# Side-chain swaps in a minibinder against HPr

A histidine in a surface loop marks this site on the phosphocarrier protein HPr from Desulfovibrionales. Beside it, helices present a patch of leucine, isoleucine and alanine, bordered by polar and charged residues. The binder is a helical protein of 93 residues. All structures and outcomes here are computed, and none comes from an assay.

Target: MDTQTNVSETQRQYLTRRVCVVNELGLHARPAARLAQEAQKFSSRILLKAGAQEVDAKSILDILTLAARNGCGLEIMASGEDAAQAVEHLARLFRTKFQEG

Starting binder: SNEEIKDKIADFVAEKYAEKISDRPAIKKALADPEKKKQFIANFKDLSSMLLDNVGNVPAVQKFIDQKTPEEAKVLRLMFKDGKELYDKYIKN

The two are predicted to dock like this:
């Protein structure tokens, strides 16, 4: 059971956004590093969820454990003062392939 | 070739630290499930290679590492230190 989710929803609700990994090589080291770097710019608590697996979006090592391949659907979950901005900014990263050419 | 040597250095460093990295629950879970462990190791090798791609710009790599969580920074510093040492020994030197 995810006890952190219950506490967070009681104190402050997570804003969520569904996204898709469109990078051909998936969420590998370079896009994972960019995602963590951009997530760290926000004060909100930010999680990535793939099925039952949740990881800290500000941790490159946690992100890599998702093993998210091309086509993988994820949820961005953010809670905090800048959660709406965080969700929108990170969703844009997914849409633009983390600026991988 | 230097590219082949660099790849072997990245793999060696990644394998050295993959079993020794942090107590973080997500990492422990990945190492317990064989399929997740295989994928995490592959991703970890990619991370090691990314650090070595930047071995010529130590200040930039140090800045990158310093922006990580304390647990991550500790692992990344050791990986970069070992990788750069081997790179300097077998490629640059």
């Amino acid at each position: 059971m995810d006890t952190q989710t219950n506490v967070s929803e009681t104190q402050r609700q997570y804003l969520t956004r569904r996204v898709c990994v469109v990078n051909e090589l998936g969420l590998h080291a370079r896009p994972a590093a960019r995602l963590a770097q951009e997530a760290q710019k926000f004060s909100s608590r930010i999680l990535l969820k793939a099925g039952a697996q949740e990881v800290d979006a500000k941790s490159i090592l946690d992100i890599l454990t998702l093993a998210a391949r091309n086509g993988c659907g994820l949820e961005i979950m953010a809670s905090g003062e800048d959660a709406a901005q965080a969700v929108e900014h990170l969703a844009r990263l997914f849409r633009t392939k983390f600026q991988e050419g | 070739s230097n590219e082949e040597i660099k790849d072997k250095i990245a793999d060696f460093v990644a394998e050295k630290y993959a079993e020794k990295i942090s107590d973080r629950p997500a990492i422990k879970k990945a190492l317990a499930d064989p399929e997740k462990k295989k994928q995490f190791i592959a991703n970890f090798k990619d991370l090691s290679s990314m650090l070595l791609d930047n071995v010529g710009n130590v200040p930039a790599v140090q800045k990158f590492i310093d922006q990580k969580t304390p647990e991550e920074a500790k692992v990344l510093r050791l990986m970069f230190k070992d990788g750069k040492e081997l790179y300097d020994k077998y490629i640059k030197n």

Each variant is built on and compared with the reference, the best design so far, initially the starting binder. Swaps are always in the binder.

## Helices 2 and 3 of the binder

Is there any binding benefit from valine in place of Ala30?

Result: No predicted benefit, and no harm. In helix 2, either side chain rests against target Thr65, so the extra methyl groups find no new partner. Alanine stays.

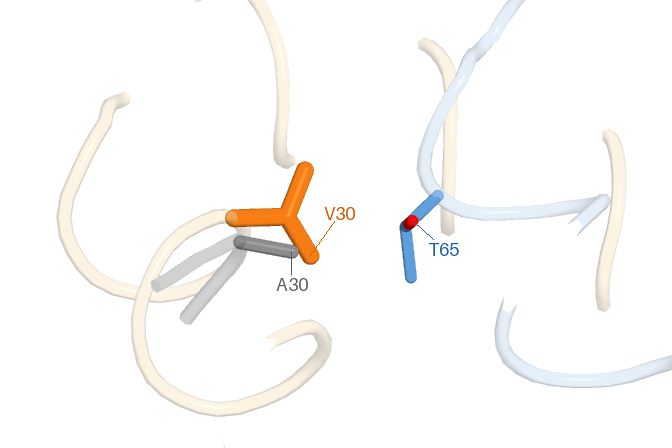
Valine in place of Ala30 near target Thr65, with the old side chain gray, the new one orange and target residues blue. Dashes in these pictures mark polar contacts in a single prediction; the description keeps to bonds found in a majority of the models.

What is the effect of phenylalanine in place of Asn43?

Result: Neutral, as modelled. This helix 3 asparagine touches target Leu64 and hydrogen-bonds to its backbone. The ring gives up that bond but spreads onto target Gly26, Leu27, His28, Ala67 and Ala68. Wider packing may simply offset the lost bond, and asparagine stays.

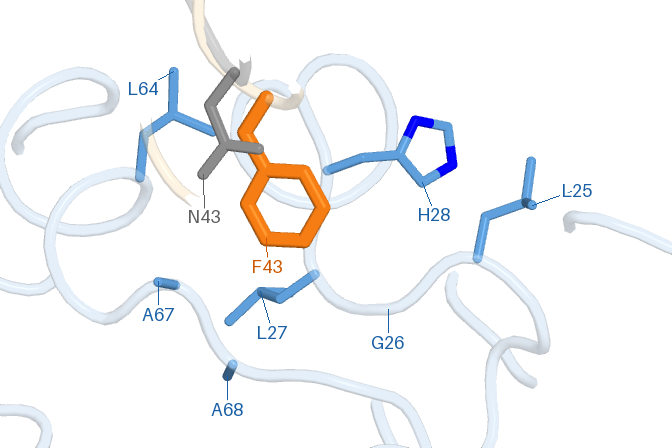
Phenylalanine in place of Asn43, with target Leu27, His28, Leu64 and Ala67.

Is the variant with glutamate in place of Leu47 worth synthesizing for tighter binding?

Result: No, it is predicted to bind far worse. Leu47, in helix 3, lies against target Leu64. The variant yields no reliable complex to inspect, but burying a charge against a nonpolar patch is a likely cost.

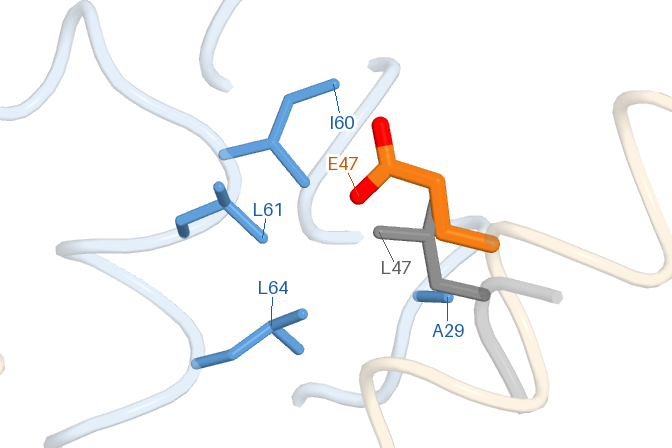
Glutamate in place of Leu47, with target Ala29, Ile60, Leu61 and Leu64.

Gain, loss or no change from asparagine in place of Asp46?

Result: No change is predicted. From helix 3, both residues hydrogen-bond to target His28 and the backbone of target Ala29. The amide preserves these bonds, suggesting that the charge is dispensable. The reference keeps aspartate.

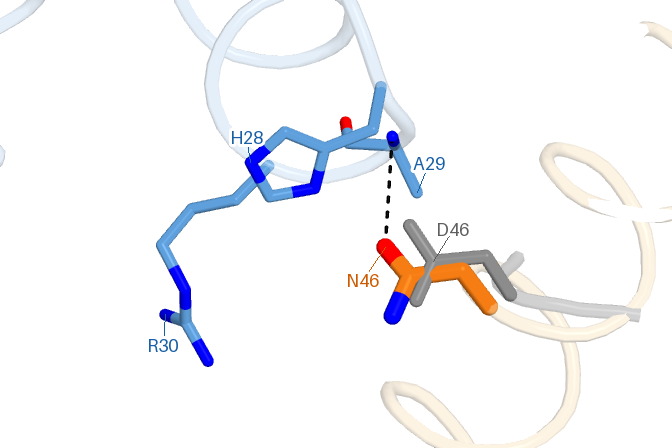
Asparagine in place of Asp46, with target His28, Ala29 and Arg30.

How does phenylalanine in place of Leu47 alter recognition of the target?

Result: Modelled recognition is essentially unchanged. The ring keeps leucine's contact with target Leu64 and also reaches target Ala29 and Ile60. The patch seems to accept this larger nonpolar group without rewarding it, so leucine stays.

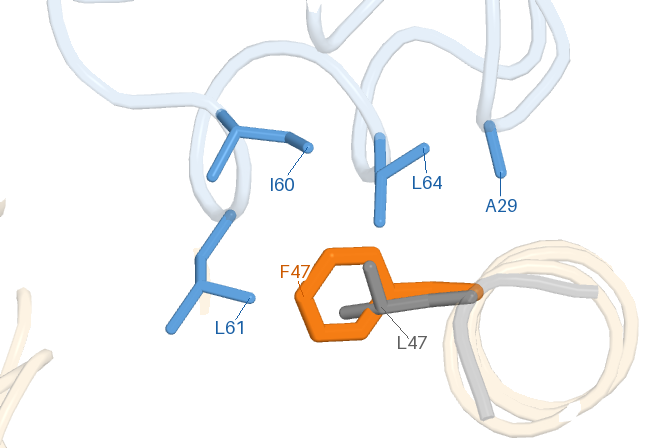
Phenylalanine in place of Leu47, with target Ala29, Ile60, Leu61 and Leu64.

## Along the target helix from Ile60

Does aspartate in place of Glu72 help or hurt?

Result: It helps predicted binding greatly, and this variant becomes the reference. Glu72, in helix 5, hydrogen-bonds to target Ser59 and the backbones of target Ile60 and Leu61. Aspartate loses the last of these bonds but adds packing against Ile60. Binder Arg24 and Val75 now meet target Leu61, while binder Asp53 loses its salt bridge to target Arg30.

A carboxylate suits the exposed backbone amides at the start of a helix, and the shorter side chain may let the surfaces settle closer.

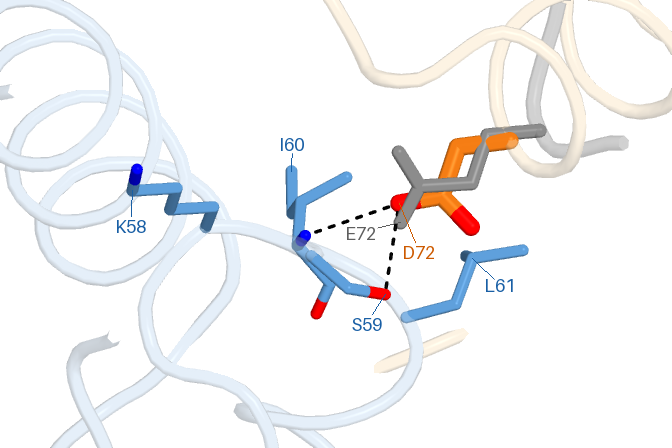
Aspartate in place of Glu72, with target Lys58, Ser59, Ile60 and Leu61.

Is there any benefit from leucine in place of Asn43 together with phenylalanine in place of Asp72?

Result: None. The pair is a large predicted liability. In the reference, Asn43 touches target Leu64, and Asp72 bonds to target Ser59 and the Ile60 backbone. The variant cannot be placed with confidence. Losing the carboxylate is a plausible cause, but this comparison cannot separate the swaps.

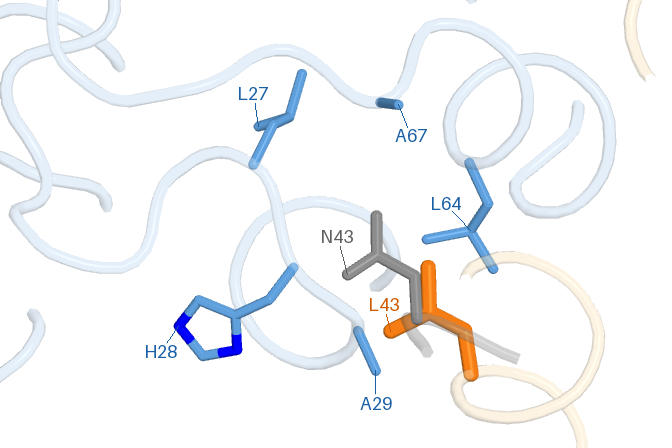
Leucine in place of Asn43, with target Leu27, His28, Ala29, Leu64 and Ala67.

## Helices 3 and 4 of the binder

What is the effect of valine in place of Gln67?

Result: Negative, by prediction. In helix 4, Gln67 makes a backbone hydrogen bond with target Gln40, whereas valine only rests against that residue. Contacts from binder Arg24 to target Leu61 and binder Asp72 to target Ile60 also lapse, though others form. The lost bond or the shifted fit could explain the drop.

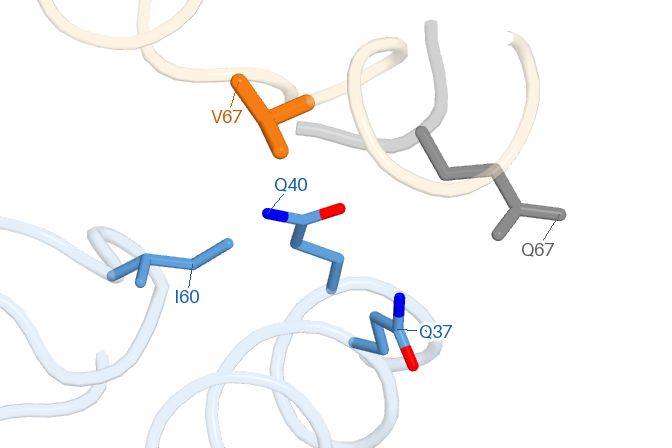
Valine in place of Gln67, with target Gln37, Gln40 and Ile60.

With Asp72 now in the binder, is asparagine in place of Asp46 worth synthesizing?

Result: Probably not, since computed binding looks unchanged. The bonds to target His28 and the Ala29 backbone again survive, supporting the idea that hydrogen bonding matters more here than charge. Aspartate stays.

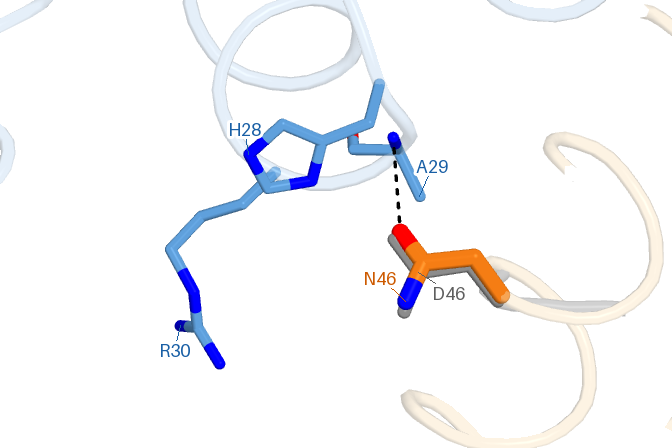
Asparagine in place of Asp46, beside target His28, Ala29 and Arg30.

Gain, loss or no change from glutamine in place of Lys36?

Result: No change in expected binding. Both helix 3 residues hydrogen-bond to target Gln53, while a second bond moves from the backbone of target Leu66 to that of Thr65. A neutral donor apparently serves about as well, and lysine stays.

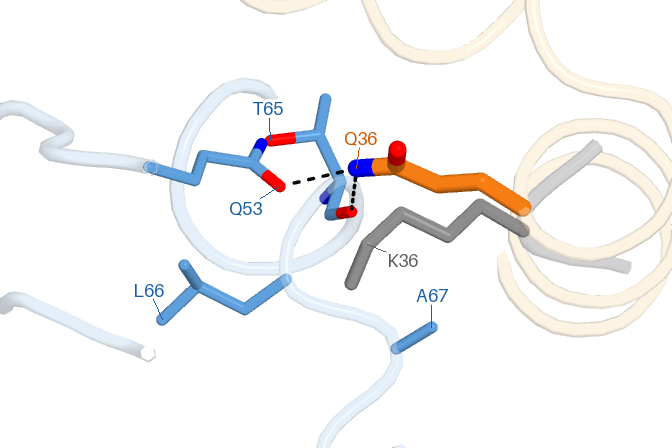
Glutamine in place of Lys36, with target Gln53, Thr65, Leu66 and Ala67.

How does tryptophan in place of Leu47 alter recognition?

Result: Predicted recognition worsens sharply. In this reference, leucine nestles among target Ala29, Ile60 and Leu64, while with tryptophan no dependable arrangement emerges. Since the starting binder tolerates phenylalanine, the larger indole probably exceeds the available room.

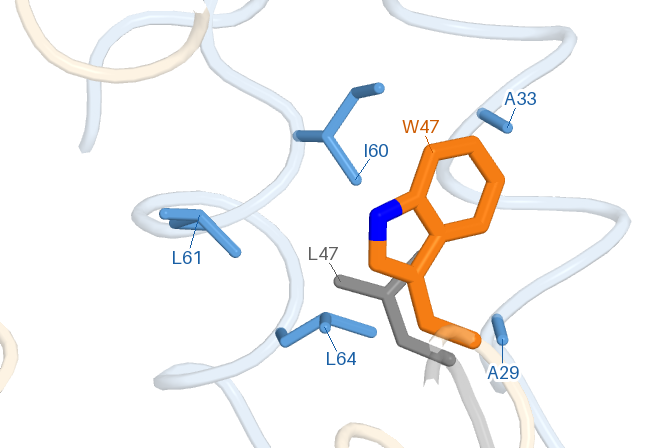
Tryptophan in place of Leu47, with target Ala29, Ala33, Ile60, Leu61 and Leu64.

## From target Ala52 to Thr65

Does methionine in place of Arg24, together with valine in place of Ile27, help or hurt?

Result: Neither, in the prediction, so the reference stands. From a binder loop, Arg24 touches target Leu61 and forms a salt bridge with target Asp62, while methionine finds no lasting partner. In helix 2, valine keeps isoleucine's contact with target Thr65. A neutral pair can mean two harmless swaps or two opposing effects.

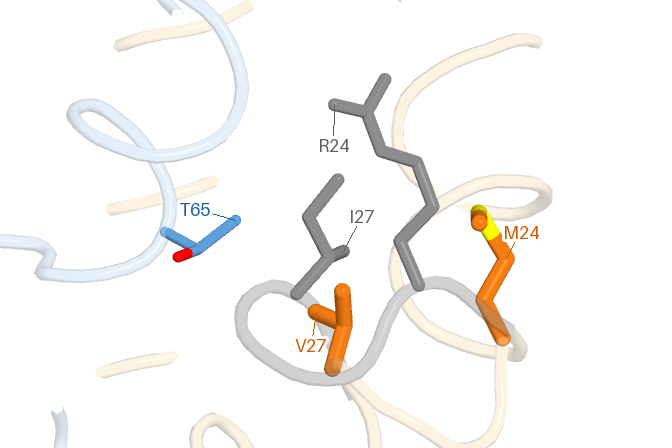
Methionine in place of Arg24 and valine in place of Ile27, with target Thr65 and the old binder overlaid on the new pose.

Is there any binding benefit from asparagine in place of Lys29?

Result: Neither benefit nor harm is expected. This helix 2 lysine only grazes target Ala52 and Gln53, and asparagine just brushes the latter. There seems to be little contact at stake, and lysine stays.

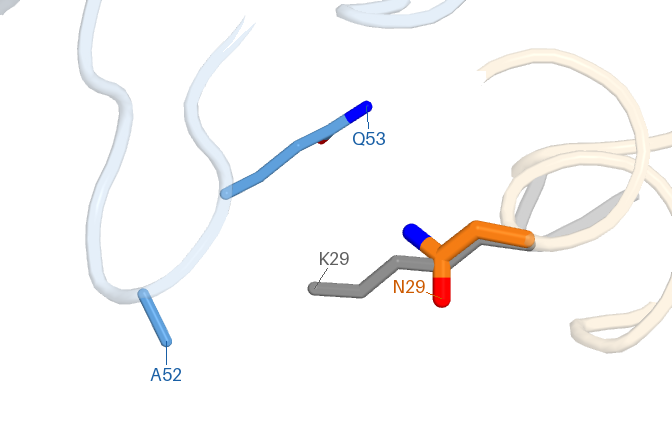
Asparagine in place of Lys29, with target Ala52 and Gln53.

What is the effect of valine in place of Ile27 alone?

Result: Positive, as computed, and this variant becomes the reference. Both side chains lie against target Thr65. Elsewhere, binder Gln39 gains contact with target Arg69, and binder Lys36 loses its bond to the target Leu66 backbone. These changes do not clearly explain the gain. The result does suggest that replacing binder Arg24 cancels valine's benefit in the earlier pair.

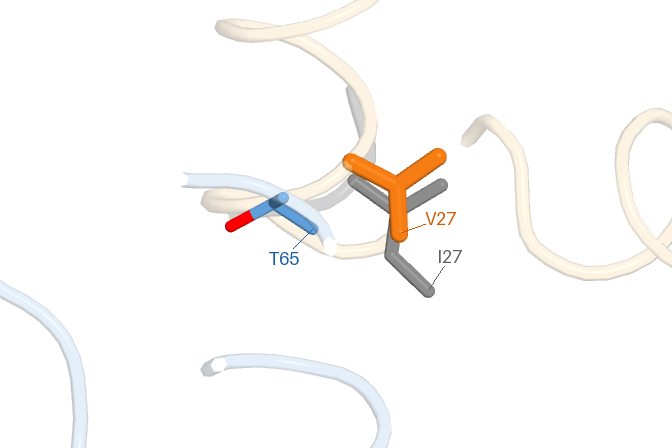
Valine in place of Ile27, with target Thr65.

Is phenylalanine in place of Asp72, on its own, worth synthesizing?

Result: No, expected binding is far worse. The binder has no trustworthy placement, and a phenyl ring cannot reproduce aspartate's hydrogen bonds to target Ser59 and the Ile60 backbone. This swap could account for the earlier loss alongside binder Leu43, whose own effect remains unknown.

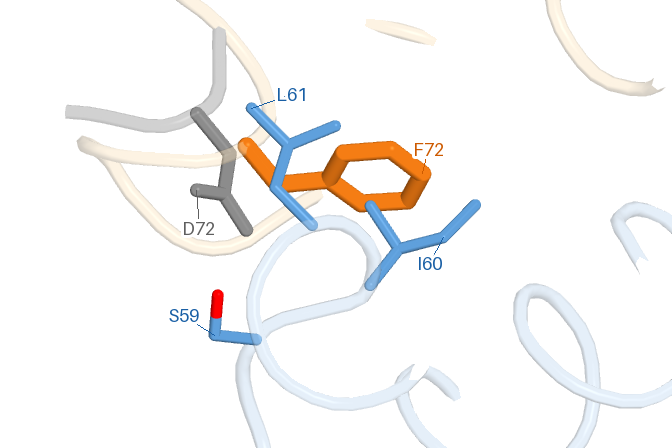
Phenylalanine in place of Asp72, overlaid on the earlier design's pose, with target Ser59, Ile60 and Leu61.

Gain, loss or no change from valine in place of Ala30 together with leucine in place of Phe44?

Result: A predicted gain, and both swaps are kept. Binder position 30 still meets target Thr65, and position 44, in helix 3, only skims target Leu61 and Leu64 with either side chain. Hydrogen bonds appear from the binder Ala26 backbone to target Gln53 and from binder Asn43 to the target Leu64 backbone. Binder Val27 leaves target Thr65, and binder Lys36 loses its bond to target Gln53.

The helices may be repacking. Val30 alone is neutral in the starting binder and Leu44 is never tested alone, so neither can claim the credit.

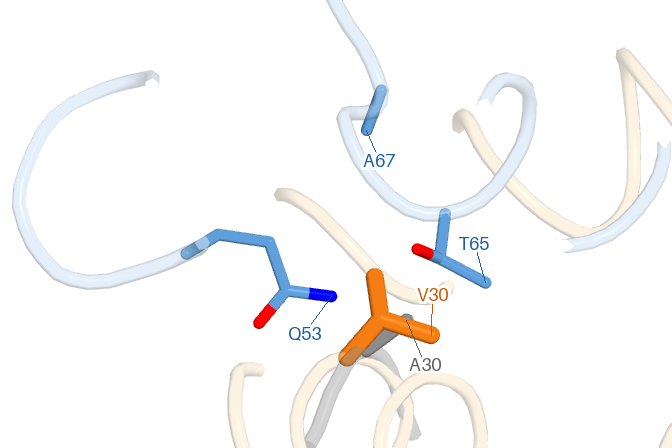
Valine in place of Ala30, with target Gln53, Thr65 and Ala67.

## The whole interface

This last variant is the best overall and is predicted to bind far better than the start. Its new residues are Val27, Val30, Leu44 and Asp72.

Final binder: SNEEIKDKIADFVAEKYAEKISDRPAVKKVLADPEKKKQFIANLKDLSSMLLDNVGNVPAVQKFIDQKTPEDAKVLRLMFKDGKELYDKYIKN

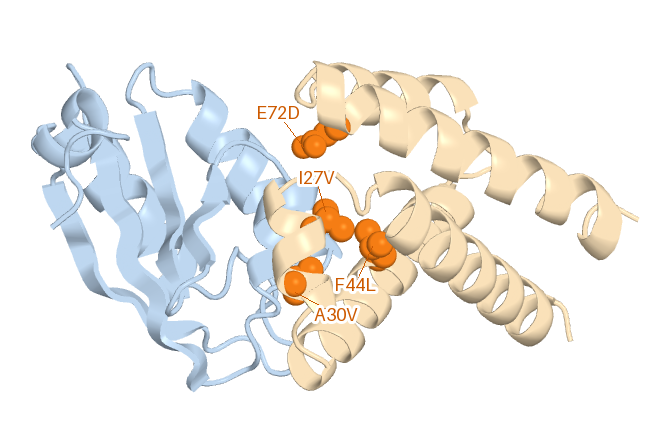
The final complex, with the target pale blue, the binder pale orange and side chains that differ from the start as orange spheres.

The predictions favor a short carboxylate at binder position 72, facing target Ser59 and Ile60, and a medium-sized nonpolar residue at position 47, leucine or phenylalanine, against target Leu64. Near target Thr65, they favor binder Val27, and Val30 in combination with Leu44. Either aspartate or asparagine at binder position 46 supplies the hydrogen bond to target His28.

They also favor keeping binder Gln67 over valine and, less directly, keeping binder Arg24 opposite target Asp62. The swaps most worth avoiding are phenylalanine at position 72 and glutamate or tryptophan at position 47.